Nanobody edits against an AsnC family transcriptional regulator

The binder covers a surface of strands, loops and helix on an AsnC family transcriptional regulator from Pseudoruegeria sp. SK021, where nonpolar patches lie among charged side chains. Every structure described here, and every gain, loss or lack of change, is a computed estimate rather than a measurement.

Target sequence, possibly a single domain: MNCVFVQIRCVPGTTYKVADEITLRELHSELYSTSGNFDLLLKLYVPDGVDIGKFINDNLLDIKGIERTLTTLTFKAF

Starting nanobody: QVQLVESGGGLVQAGGSLRLSCAASGSSGKFYMYGWYRQAPGKQRDFLAVIYLRGFTYYADSVKGRFTISRDNAKNTAYLQMNSLKVEDTAVYYCAALIDGPYMKEYWGQGTQVTVSS

Backbone model:
């Protein structure tokens, strides 16, 4: 299993609608609103043997209101 | 000391069905996700399906439409319903489960043999 963080920048005024849609998809571990250059921080796990980029694209990036994302892969938790 | 025990494997004719179970013991906590994998002799382990705590499911293309993953959180058990079985589905099937948290823990079962005859 791969722990992945996705930072999401939303079209102004759409952040709560985007968060609601992410919640409805039921795949997230944690979801927060954030300050700074992004509006949401998403934590999820992707199974080994699955293309992480394709998984995120197919299951998240079709949500209306997302302007851009930054995906961070993790290797080890301490 | 979490243990995952797969069951429900066996010999089945092509076109038939089997239901695999993955019973988790030794934990009262919720598993964030269960996954099913398989490995045929001399081949790499293949991802088949995953189910998340909240119900999201995802399948490998090779089993979409034929296999269904489900979970019963009250029983700490995951299931894999396998329909329209083919000879190429012959493998050892493994269950995996994950506990989310600062110290993510991943658990694996010992596997159950599925043999599909023509």

Numbering is sequential along each chain, not by an antibody scheme. Residues are the binder's unless marked as the target's. Each mutant is made from, and compared with, the best design so far, called the incumbent.

Mutant 1. G55H/D100E alters a CDR2 glycine that grazes target E26 and a CDR3 aspartate that hydrogen-bonds to target S29 and Y45 and forms a salt bridge with target K43. The pair is predicted to be harmful. Neither new residue holds a steady contact. Glutamate keeps the charge but may be too long for this polar site, although H55 could share the blame.

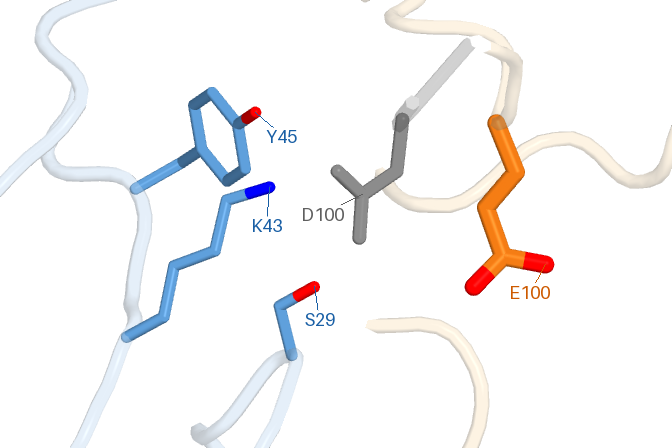
D100E beside target S29, K43 and Y45, with the old side chain gray, the new one orange and target residues blue. Throughout, dashed lines are the polar contacts of just the one model drawn; the text goes by what most predictions agree on, which may be fewer bonds.

Mutant 2. Y58T/Y103R replaces two tyrosines, one in CDR2 against target V50 and F55, the other in CDR3 against target F78. The prediction is a harmful change. R103 still reaches target F78, but T58 only brushes target F55. Lost cover over this nonpolar patch is a plausible cause.

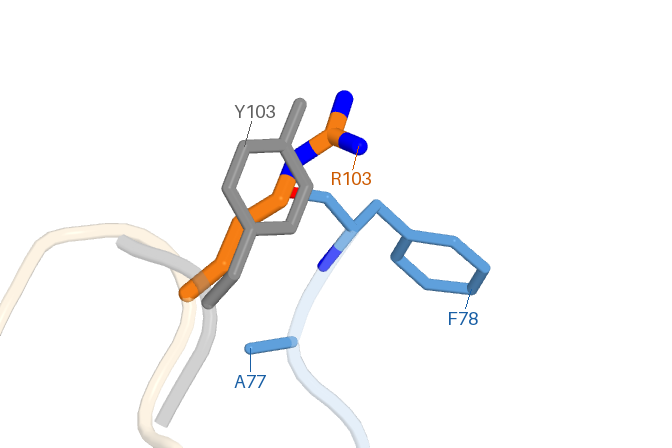
Y103R with target A77 and F78.

Mutant 3. Y52F/F56L edits two CDR2 aromatics. Y52 lies against target L27 and F55 and hydrogen-bonds to the backbone of target Y45, while F56 touches target E26, L27, F55 and N59. Together the edits are predicted to do harm. F52 retains only target F55, and L56 rests on target R25 and L27. Y58 gains a hydrogen bond to target D58, which perhaps cannot offset the one lost with the Y52 hydroxyl.

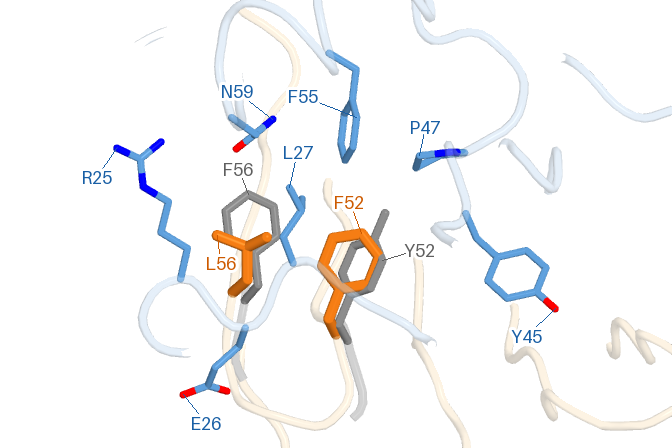
F56L and Y52F among target R25, E26, L27, Y45 and F55.

Mutant 4. F56Y/Y58R changes two rings that both contact target F55. This is predicted to be very harmful. The binder has no reliable modelled placement, so contacts cannot explain the result. Arginine may suit the nonpolar patch poorly, but the edits cannot be separated.

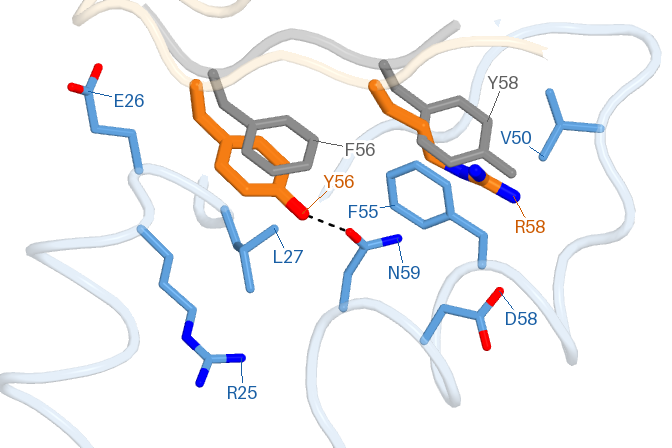
F56Y and Y58R near target E26, L27, V50, F55 and N59.

Mutant 5. Y32H/M104R replaces a CDR1 tyrosine, which hydrogen-bonds to the backbone of target L27 and touches target H28, S29 and Y45, and a CDR3 methionine lying on target Y45. The combination is predicted to be helpful and becomes the incumbent. H32 keeps only target S29 and Y45, while R104 retains target Y45 and adds target C3. Arginine's longer reach may outweigh the lost hydrogen bond, though neither edit is tested alone.

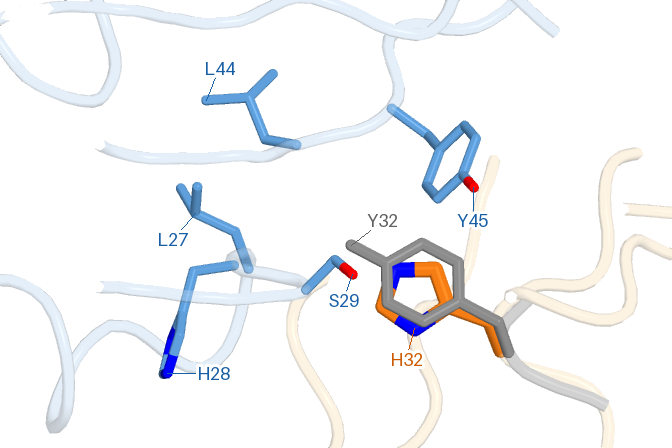
Y32H beside target L27, H28, S29 and Y45.

Mutant 6. G55E/G101E puts acids in place of two glycines, one skimming target E26 and the other target K43 and Y45. A harmful effect is predicted. E55 still only skims target E26, and E101 has no lasting contact. The edits add negative charge near an acidic surface and may restrict the loops, without gaining a partner.

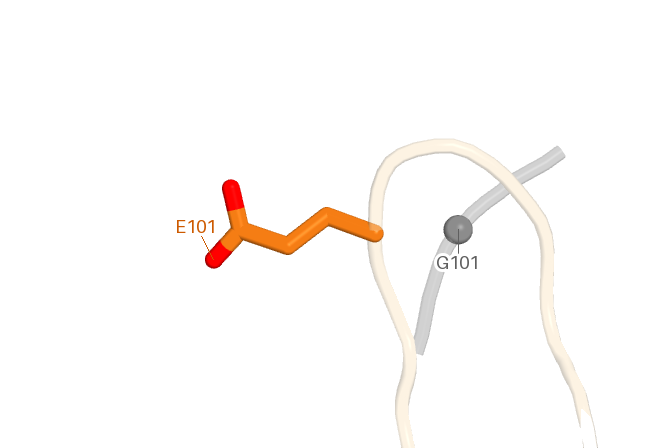
G101E, with no target residue close enough to be drawn.

Mutant 7. D100K reverses the charge of the residue that engages target S29, K43 and Y45. On its own, it is predicted to be very harmful. K100 keeps just a hydrogen bond to the backbone of target S29, and F56 loses target E26 and F55. Replacing the salt bridge with a positive charge near target K43 probably unsettles the wider interface.

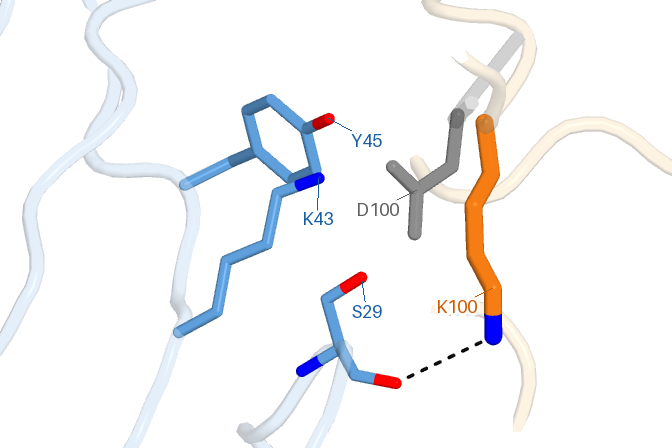
D100K with target S29, K43 and Y45.

Mutant 8. Y58K/R104V removes the ring on target V50 and F55 and the arginine on target C3 and Y45. The mutant is predicted to be harmful. K58 touches the same two residues, V104 reaches only target Y45, and M33 loses target P47. A flexible lysine may cover the patch less well than a ring, and valine seems too short to reach target C3.

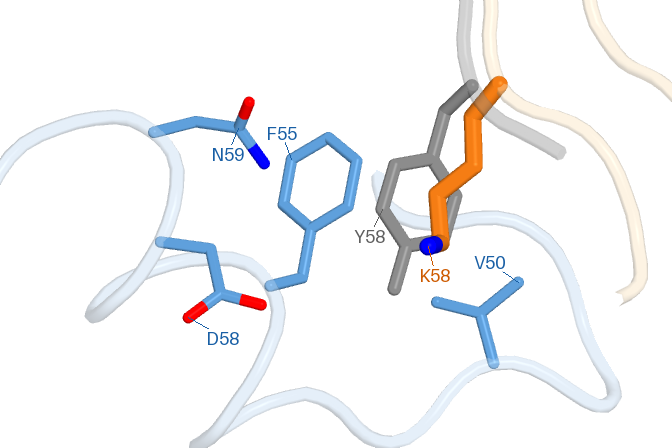
Y58K near target V50, F55, D58 and N59.

Mutant 9. M33L/L53I changes a CDR1 methionine touching target M1, Y45 and P47, and a CDR2 leucine with no steady contact. The prediction is helpful, and both edits pass into the incumbent. L33 touches only target M1, which framework Y37 now also reaches, while I53 stays off the target. The contacts do not clearly explain the gain; the new side chains may shape the loops better.

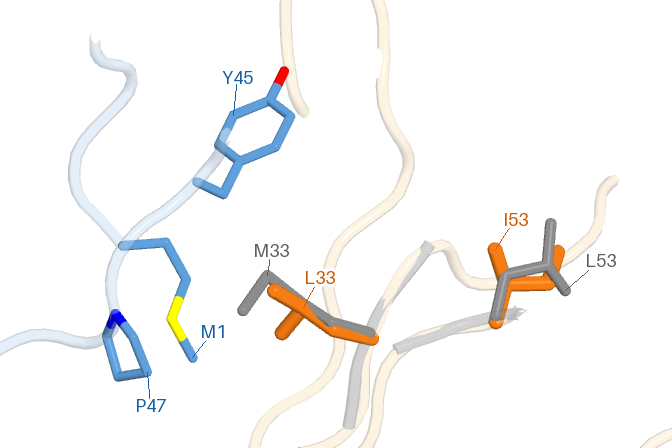
M33L and L53I, with target M1, Y45 and P47.

Mutant 10. R54D/F56E introduces two acids into CDR2, where R54 touches target E26 and hydrogen-bonds to target H28, and F56 spans target E26, L27, F55 and N59. The predicted effect is severely harmful. D54 sits close to target E26 and loses the hydrogen bond, while E56 keeps only target L27. Repulsion from target E26 is a likely contributor.

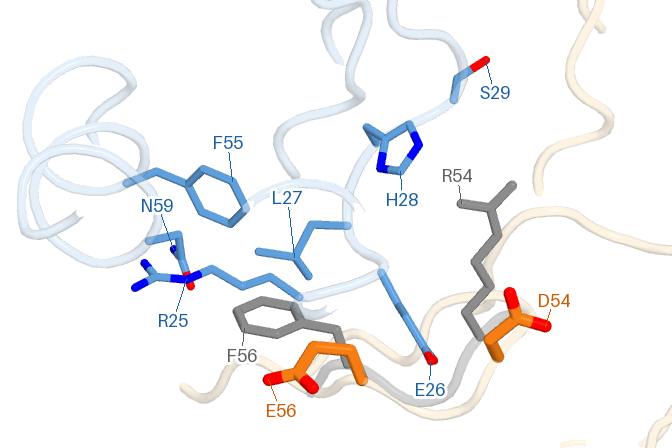
F56E and R54D around target E26, L27, H28 and F55.

Mutant 11. Y58W enlarges the ring on target V50 and F55. It is predicted to be harmless but no improvement, so the incumbent stands. W58 keeps both contacts, and Y52 picks up target F55. Either aromatic appears able to cover the patch in this background.

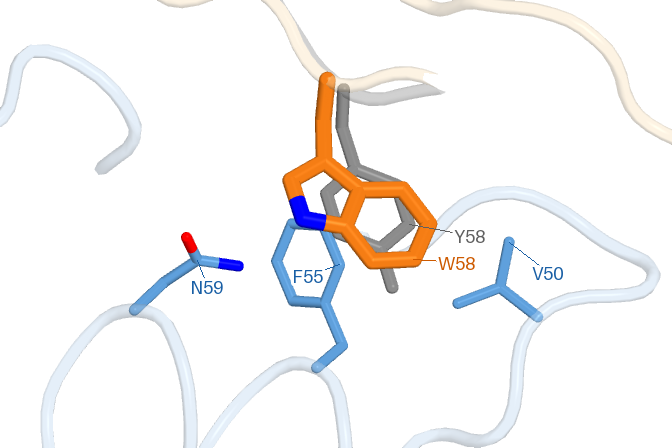
Y58W with target V50, F55 and N59.

Mutant 12. D100Q/E106L neutralizes two CDR3 acids: the partner of target S29, K43 and Y45, and a glutamate that hydrogen-bonds to the backbone of target M1 while lying near target D48. The pair is predicted to be very harmful. Q100 has no steady contact, L106 hardly reaches target M1, and Y37, Y52 and Y103 each lose a contact. Losing two polar anchors apparently costs more than any relief of repulsion from target E30 and D48.

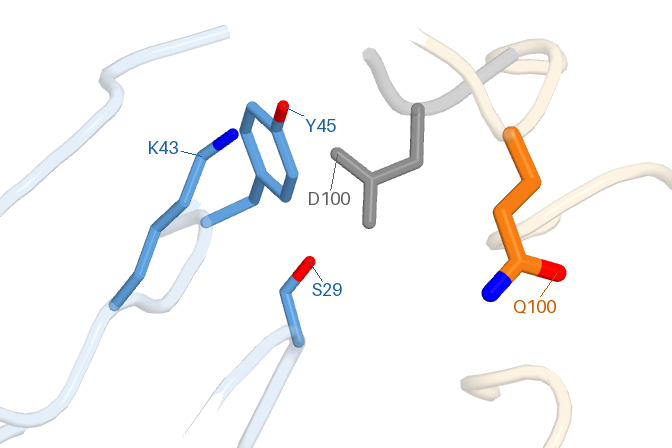
D100Q beside target S29, K43 and Y45.

Mutant 13. F56G removes the side chain that touches target E26, L27, F55 and N59. This single edit is predicted to be helpful and yields a new incumbent. G56 forms a backbone-to-backbone hydrogen bond with target E26. R54 gains a bond to the backbone of target H28, Y52 contacts target F55, and L33 contacts target Y45. Glycine probably lets CDR2 settle closer, an advantage that leucine, tyrosine and glutamate would not share.

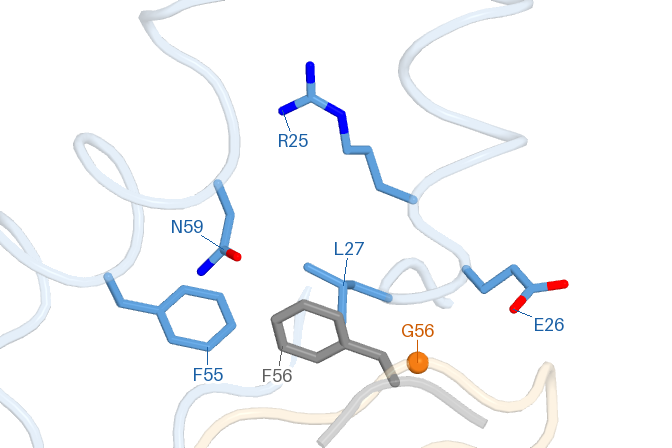
F56G near target E26, L27, F55 and N59.

Mutant 14. L33W/Y58L enlarges the residue on target M1 and Y45 and replaces Y58, which now touches target V50, F55, D58 and N59 and hydrogen-bonds to target D58. The change is predicted to be strongly harmful. W33 keeps only target M1, L58 keeps only target V50 and F55, and both Y37 and Y52 lose packing. Tryptophan may crowd its neighbours, while leucine cannot supply the hydrogen bond.

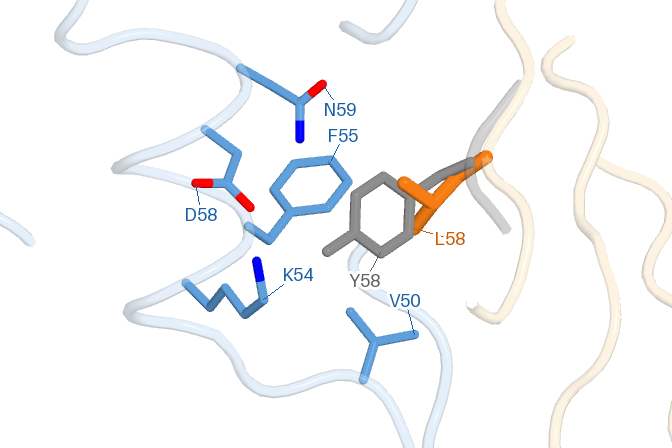
Y58L with target V50, F55, D58 and N59.

Mutant 15. G56S adds a small side chain where the backbone pairs with target E26. Harm is the predicted result. S56 still bonds to the backbone of target E26 and touches target L27, but Y52 loses packing against target Y45, and R54 against target H28. Even serine may be enough to displace the loop.

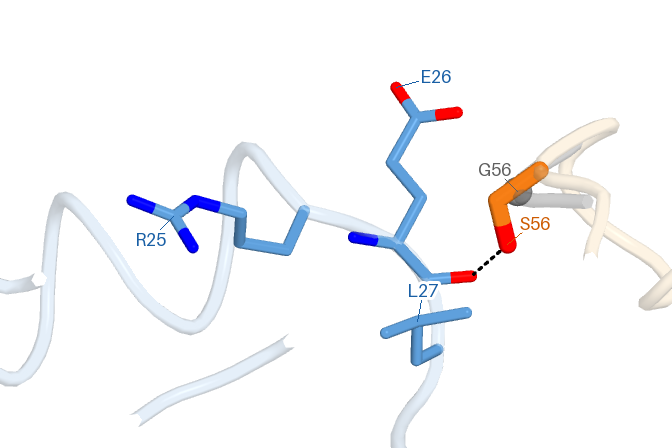
G56S beside target R25, E26 and L27.

Mutant 16. Y58W/G101E replaces the tyrosine now bonded to target D58 and the glycine skimming target K43 and Y45. The two are predicted to be harmful together. W58 keeps target V50 and F55 but loses target D58 and N59, and E101 lies near the like charge of target E30. Either could be responsible, since Y58W was harmless only before Y58 held these extra contacts.

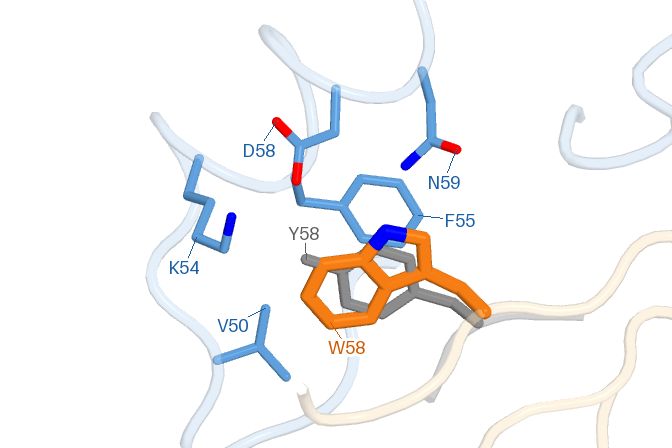
Y58W near target V50, F55, D58 and N59.

The best design is mutant 13, which carries Y32H/M33L/L53I/F56G/M104R. It is predicted to be far better than the start, and its interface is modelled with confidence.

Final nanobody: QVQLVESGGGLVQAGGSLRLSCAASGSSGKFHLYGWYRQAPGKQRDFLAVIYIRGGTYYADSVKGRFTISRDNAKNTAYLQMNSLKVEDTAVYYCAALIDGPYRKEYWGQGTQVTVSS

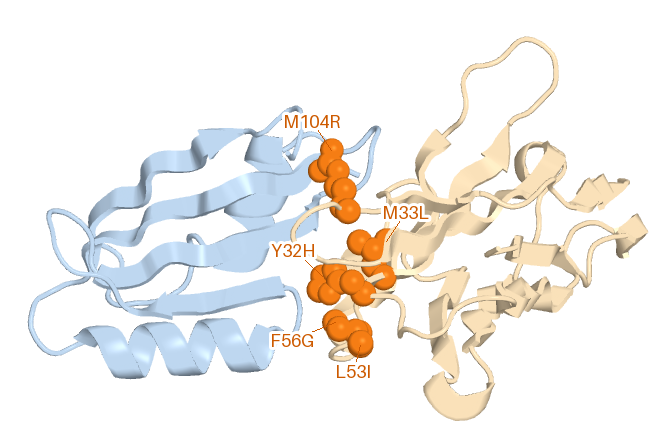
The final complex, with the target pale blue, the binder pale orange and side chains that differ from the start as orange spheres.

Against this target, the predictions favor a short acid, D100, meeting target S29, K43 and Y45. They favor an aromatic at 58 over target V50 and F55, preferably tyrosine once it can bond to target D58, and glycine at 56 for a close approach to target E26. Y52, R54 and E106 supply hydrogen bonds to the target backbone, as does framework Y37. H32, L33, L98 and R104 surround target Y45, and framework F47 covers target P47 and V50. Support for H32, L33, I53 and R104 comes only from paired edits. The predictions argue against lengthening, neutralizing or reversing D100, adding acids near target E26 or E30, losing the ring at 58, and restoring a side chain at 56.